Q: One lysine on a helix of the target, an HTH tetR-type domain-containing protein, is surrounded by side chains from two loops of a nanobody binder.

The target sequence is: MTARSSKAREIMACTRQLLTAGGYKSFSYADIAAQVDIRKASIHHHFPGKADLVKAVVEEYRAEAQAGMQAMDEQINDPLNEVKAYVDYWAHCIKEGTSPFCICAMLAAEMPTLPPDVATEVSGHFSDLSGWLARQLSKGAASGVFQLSDSAENEAKTLMASVHGAMLAARAFNNAGMFEQITYPLLHKLIKNV

The starting nanobody is: EVQLLESGGGEVQPGGSLRLSCAASGFTISDASTSWYRQAPGKQREWVSVITEPGYTFYAESVKGRFTISRDNAKNTLYLQMSSLRAEDTAVYYCAKESWEGPFFFAYWGQGTLVTVKP

How do they meet?

A: That lysine, Lys84, forms a salt bridge with the binder's Glu98 in CDR3 and touches Val50, Thr52 and Phe58 in CDR2. The surrounding site is mostly helical. All structures and binding effects here are computed, not measured, and may be mistaken. Numbering is sequential along each chain, with no antibody scheme. Each mutant is compared with the incumbent, the best design so far.

Q: What does G102P do in CDR3?

A: Predicted binding is much weaker. Gly102 only grazes the target's Tyr89, yet the mutant has no reliable bound arrangement. The loop may need a backbone shape that glycine allows and proline forbids.

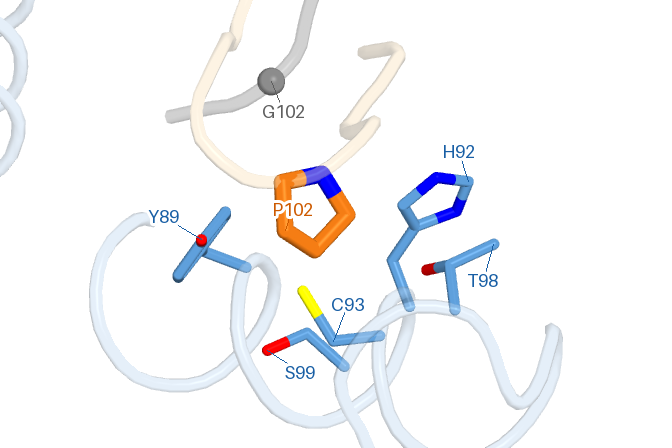
G102P laid onto the earlier design's pose, with the old residue gray, the new orange, and target residues including Tyr89 and His92 blue. Throughout, dashed lines are the polar contacts of just the one model drawn; the text counts only contacts that most of the models share.

Q: And E53S, in CDR2?

A: It comes out ahead in the prediction and becomes the incumbent. Glu53 forms a salt bridge with target Lys95 but lies near target Glu180. Serine hydrogen-bonds to Lys95, probably keeping a useful link while removing repulsion. Binder Phe104 also gains contact with target Gly68.

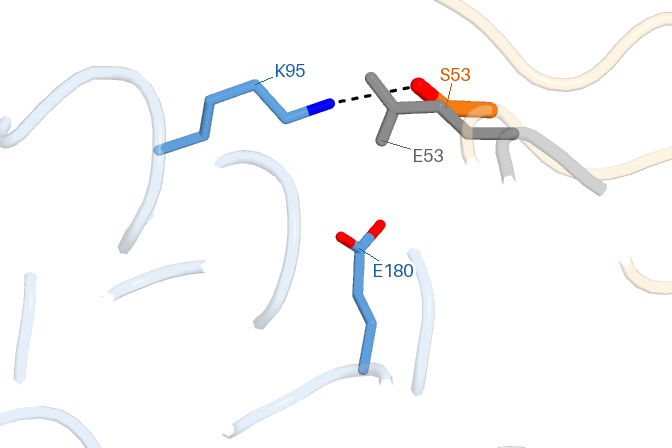
E53S beside target Lys95 and Glu180.

Q: What about E98P?

A: Predicted affinity is far lower. Glu98 pairs with target Lys84 while resting against the like-charged Asp88. Proline cannot make that bridge and may distort CDR3; no convincing complex emerges.

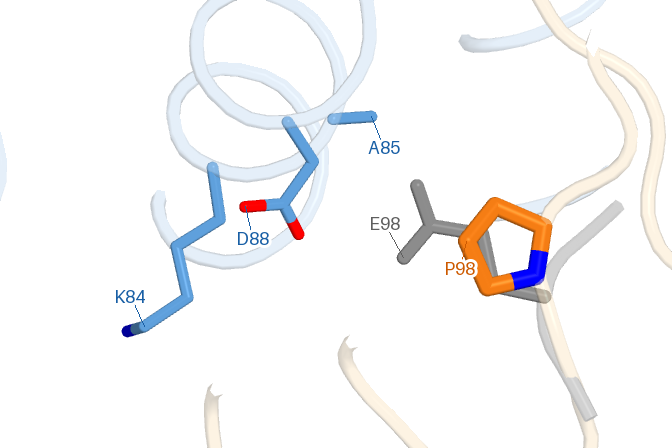
E98P with target Lys84, Ala85 and Asp88.

Q: How does W100L fare in CDR3?

A: It falls far behind in the prediction. Trp100 lies against the target's Ala85, Asp88, Tyr89 and His92. With leucine the binder's placement is uncertain, perhaps because a smaller, branched side chain cannot replace a flat ring there.

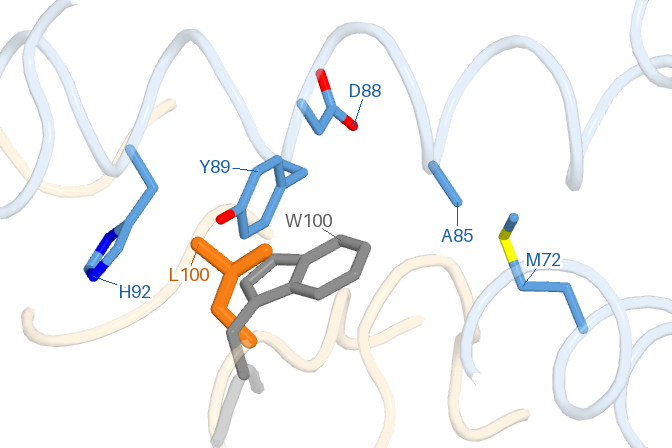
W100L near target Asp88, Tyr89 and His92.

Q: And F105H, further along that loop?

A: Modelled binding is much weaker, with no dependable pose. Phe105 nestles against target Met72, Gln75 and Ile76, and its backbone hydrogen-bonds to Gln75. Histidine is probably too polar for this largely greasy patch.

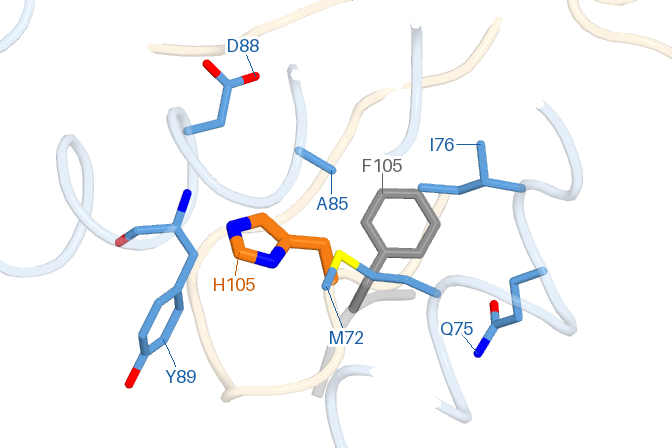
F105H overlaid on the earlier design's pose, with target Met72, Gln75 and Ile76.

Q: What if V50Y and E98Y come together?

A: The pair is far behind in the prediction. Val50 and Glu98 both meet target Lys84, and two tyrosines leave the binder's position unresolved. Crowding or the lost charge could be responsible; the effects are not separated.

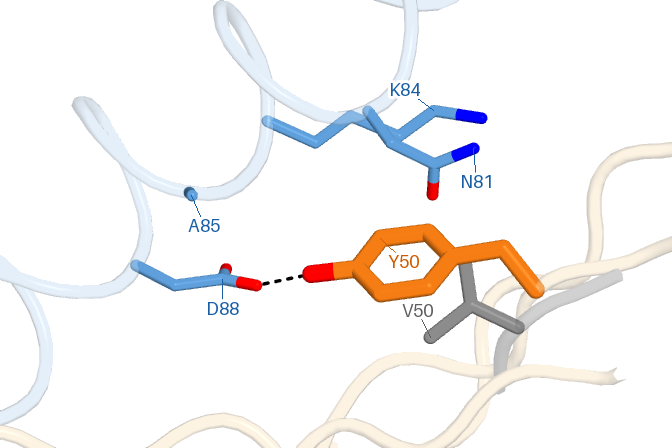
V50Y with target Asn81, Lys84 and Asp88.

Q: What happens with W100Y?

A: Predicted affinity is much lower. Tyrosine still touches target Asp88, Tyr89 and His92 but not Ala85, and binder Pro103 loses contact with Tyr89. Those modest changes hardly explain the drop, though the hydroxyl may be poorly accommodated.

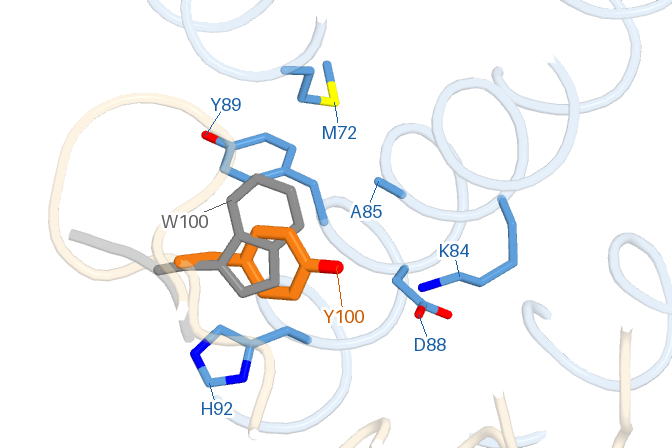
W100Y among target Ala85, Asp88, Tyr89 and His92.

Q: And Y56L in CDR2 combined with W100Y?

A: Predicted binding is far weaker. Tyr56 normally rests on target Tyr184 and Pro185, but this mutant cannot be placed reliably. W100Y is already costly alone, so leucine's effect is unknown.

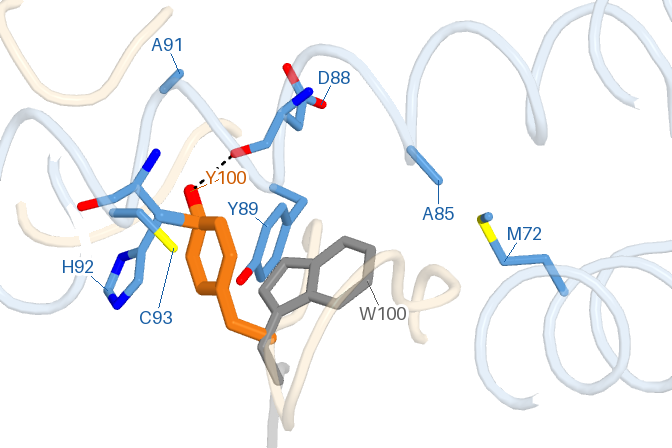
W100Y in the double mutant, near target Asp88, Tyr89 and His92.

Q: What does S53Y give?

A: Lower predicted affinity, so serine stays. Tyrosine trades the hydrogen bond to target Lys95 for one to Glu180, and leans on Ala91, Lys95 and Glu180. The added contact does not explain the decline; the Lys95 bond may be worth more.

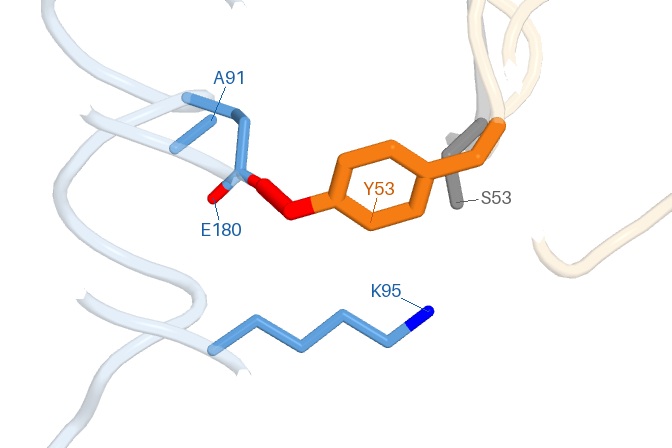
S53Y with target Ala91, Lys95 and Glu180.

Q: How about V50L with T52V?

A: That mutant lands far behind in the prediction, without a settled pose. Val50 and Thr52 both touch target Lys84, and Thr52 also meets target Tyr184. Leucine's bulk or the loss of threonine's hydroxyl might upset that fit.

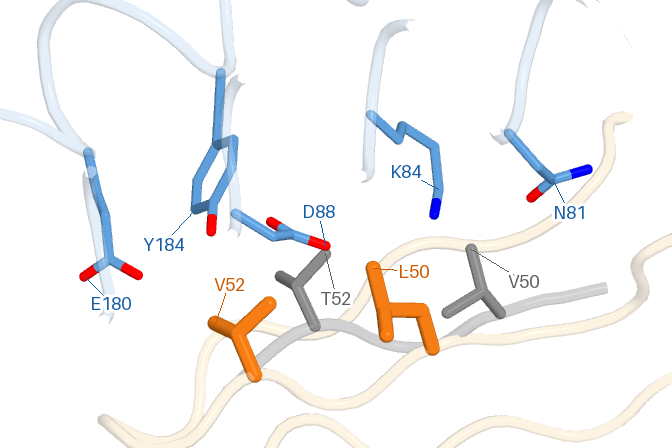
V50L and T52V around target Lys84, Asp88 and Tyr184.

Q: And V50L with T52Q?

A: Predicted binding is again much weaker. Glutamine keeps position 52 polar but lengthens it, and no trustworthy fit against target Lys84 appears. The shared V50L is a suspect, though neither pair isolates it.

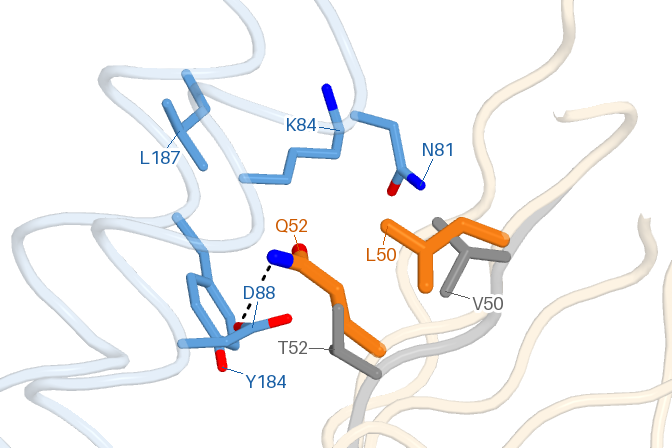
V50L and T52Q near target Lys84, Tyr184 and Leu187.

Q: What does E98Q do?

A: It makes predicted affinity far lower and the binding geometry uncertain. Glutamine has nearly glutamate's shape without its charge, which suggests that the bridge to target Lys84 outweighs any repulsion from Asp88.

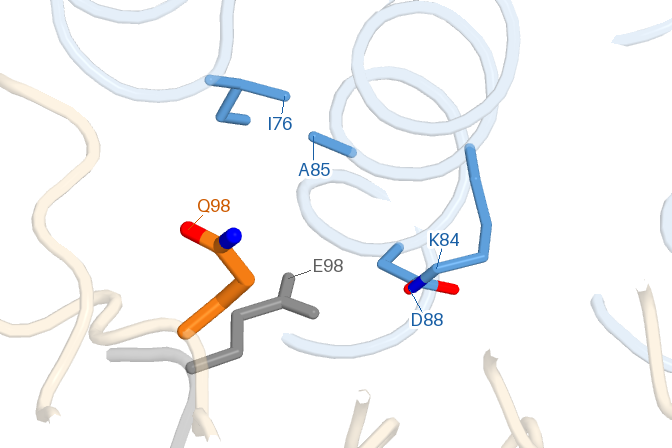
E98Q beside target Lys84 and Asp88.

Q: And A107L, near the end of CDR3?

A: Predicted binding is stronger, making this the incumbent, with E53S retained. Alanine scarcely reaches target Gln75, whereas Leu107 hydrogen-bonds to it through the backbone, so leucine may help by repositioning the loop. Binder Phe104 loses its contact with target Gly68.

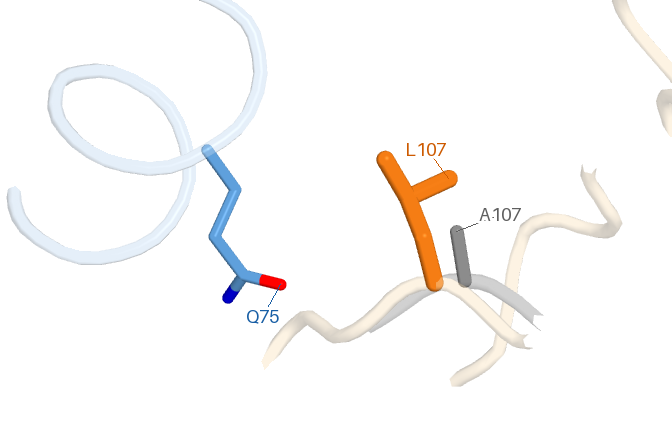
A107L next to target Gln75.

Q: How does S53W with E98Y fare?

A: It comes out far behind in the prediction, with no credible bound structure. Ser53's hydrogen bond to target Lys95 and Glu98's bridge to target Lys84 both depend on the side chains being replaced. Judging by E98Q, the lost charge could suffice, so tryptophan's share is unknown.

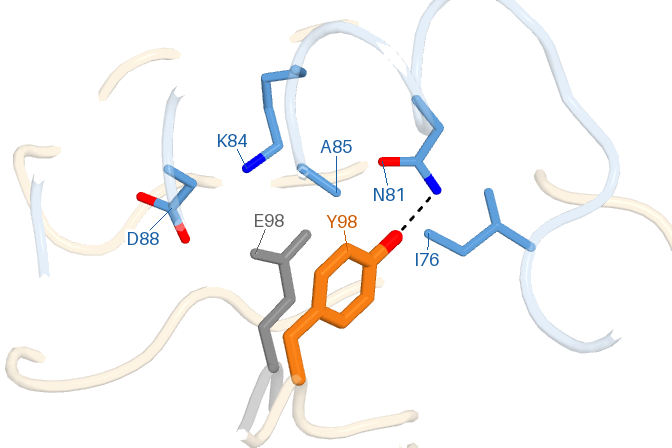
E98Y with target Asn81, Lys84 and Asp88.

Q: What about F104L together with F106K, both in CDR3?

A: They come out ahead in the prediction, and both join the incumbent. Phe104 rests on target Ala67, while leucine only brushes Ala67 and Ala71. Position 106 skims target Gln75 before and after, and binder Leu107 now packs against Gln75. That packing may help, as may exposing less greasy surface, but neither mutation can be credited alone.

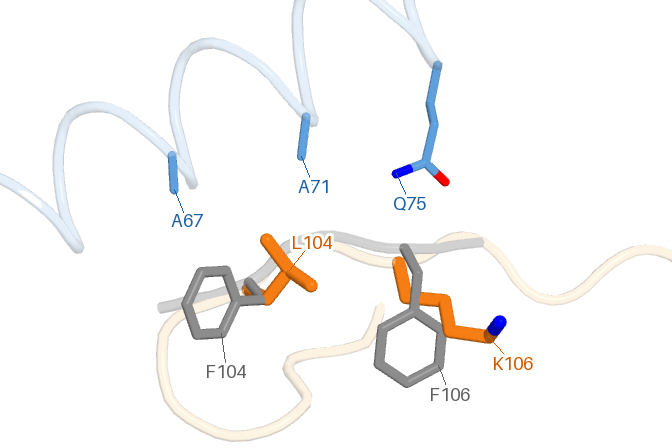
F104L and F106K near target Ala67, Ala71 and Gln75.

Q: And W100F?

A: Predicted affinity is about the same, so the incumbent keeps tryptophan. Both rings lie against target Asp88, Tyr89 and His92, and binder Phe105 gains contact with target Ala85. Since phenylalanine is tolerated, tyrosine's trouble probably comes from its hydroxyl.

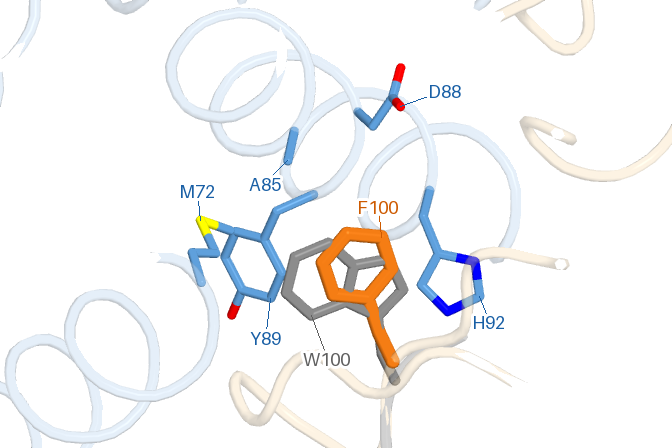
W100F among target Ala85, Asp88, Tyr89 and His92.

Q: What does S33D do in CDR1?

A: Modelled binding is weaker. Ser33 hydrogen-bonds to target Asp88; aspartate instead forms a salt bridge with target Lys84 but puts a negative charge beside Asp88. Binder Glu98 gains a hydrogen bond to target Asn81, while binder Tyr56 loses contact with target Pro185 and His188, and binder Thr57 loses its backbone bond to His188. Repulsion and those losses seem to outweigh the gains.

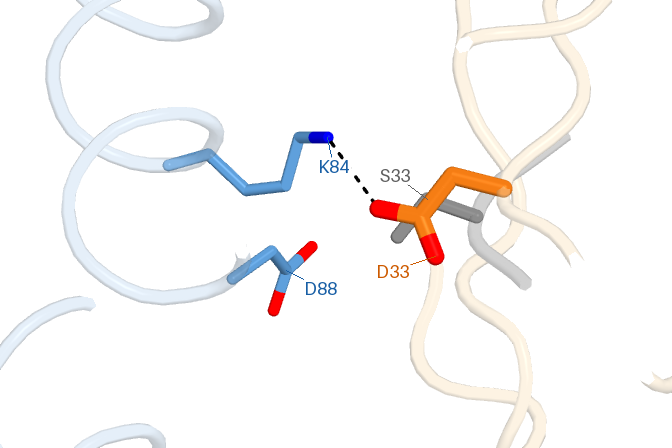
S33D beside target Lys84 and Asp88.

Q: And V50Y with W100F?

A: Predicted affinity is far lower. Val50 simply touches target Lys84, whereas tyrosine presses against both Lys84 and Asp88 and hydrogen-bonds to them. Phe100 keeps tryptophan's contacts, and binder Phe105 again reaches target Ala85. However, the binder's Thr52, Tyr56 and Leu107 lose their packing with target Lys84, His188 and Gln75, respectively. W100F alone is neutral, so V50Y is the likely cause, perhaps because its bulk loosens the surrounding fit.

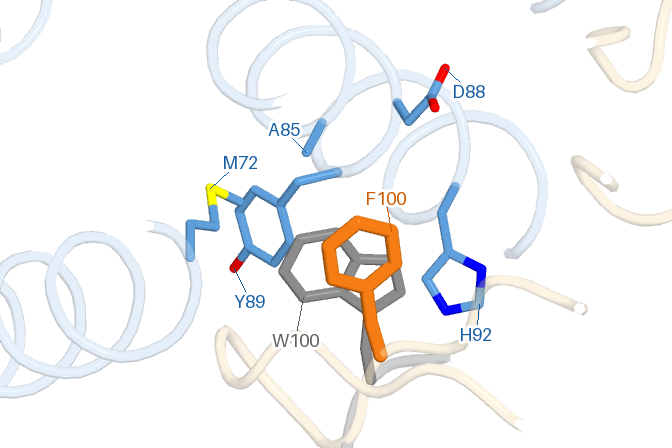
W100F in the mutant also carrying V50Y, with target Asp88, Tyr89 and His92.

Q: Which design is best overall?

A: The one carrying E53S, F104L, F106K and A107L. Its predicted binding is far stronger than the starting nanobody's, and its interface is modelled with confidence.

Its sequence is: EVQLLESGGGEVQPGGSLRLSCAASGFTISDASTSWYRQAPGKQREWVSVITSPGYTFYAESVKGRFTISRDNAKNTLYLQMSSLRAEDTAVYYCAKESWEGPLFKLYWGQGTLVTVKP

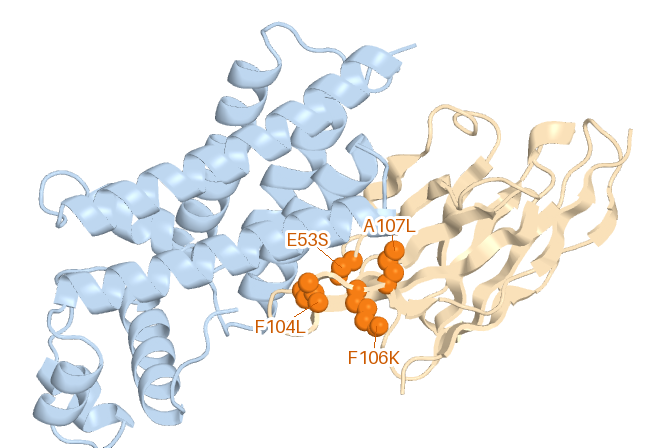
The whole final complex, with the target pale blue, the binder pale orange and the side chains that differ from the start as orange spheres.

Q: So what does this target want from a binder?

A: Around target Lys84, the predictions favor a negatively charged glutamate at binder position 98 and compact side chains at 50 and 52, although 52 is never varied alone. Small, neutral serines suit positions 33 and 53, hydrogen-bonding to target Asp88 and Lys95. Acids do less well at both, probably because target acids lie nearby.

In CDR3 they favor tryptophan or phenylalanine at 100 against target Tyr89 and His92, glycine at 102, phenylalanine at 105 against target Met72 and Ile76, and leucine at 107 beside target Gln75. Leu104 and Lys106 are preferred as a pair to two phenylalanines. The binder's Trp47, Tyr56 and Phe58 supply further aromatic packing, though their individual worth is untested.

The predictions argue against removing the charge at 98, adding bulk at 50, or placing tyrosine at 53, leucine or tyrosine at 100, proline at 102 or histidine at 105.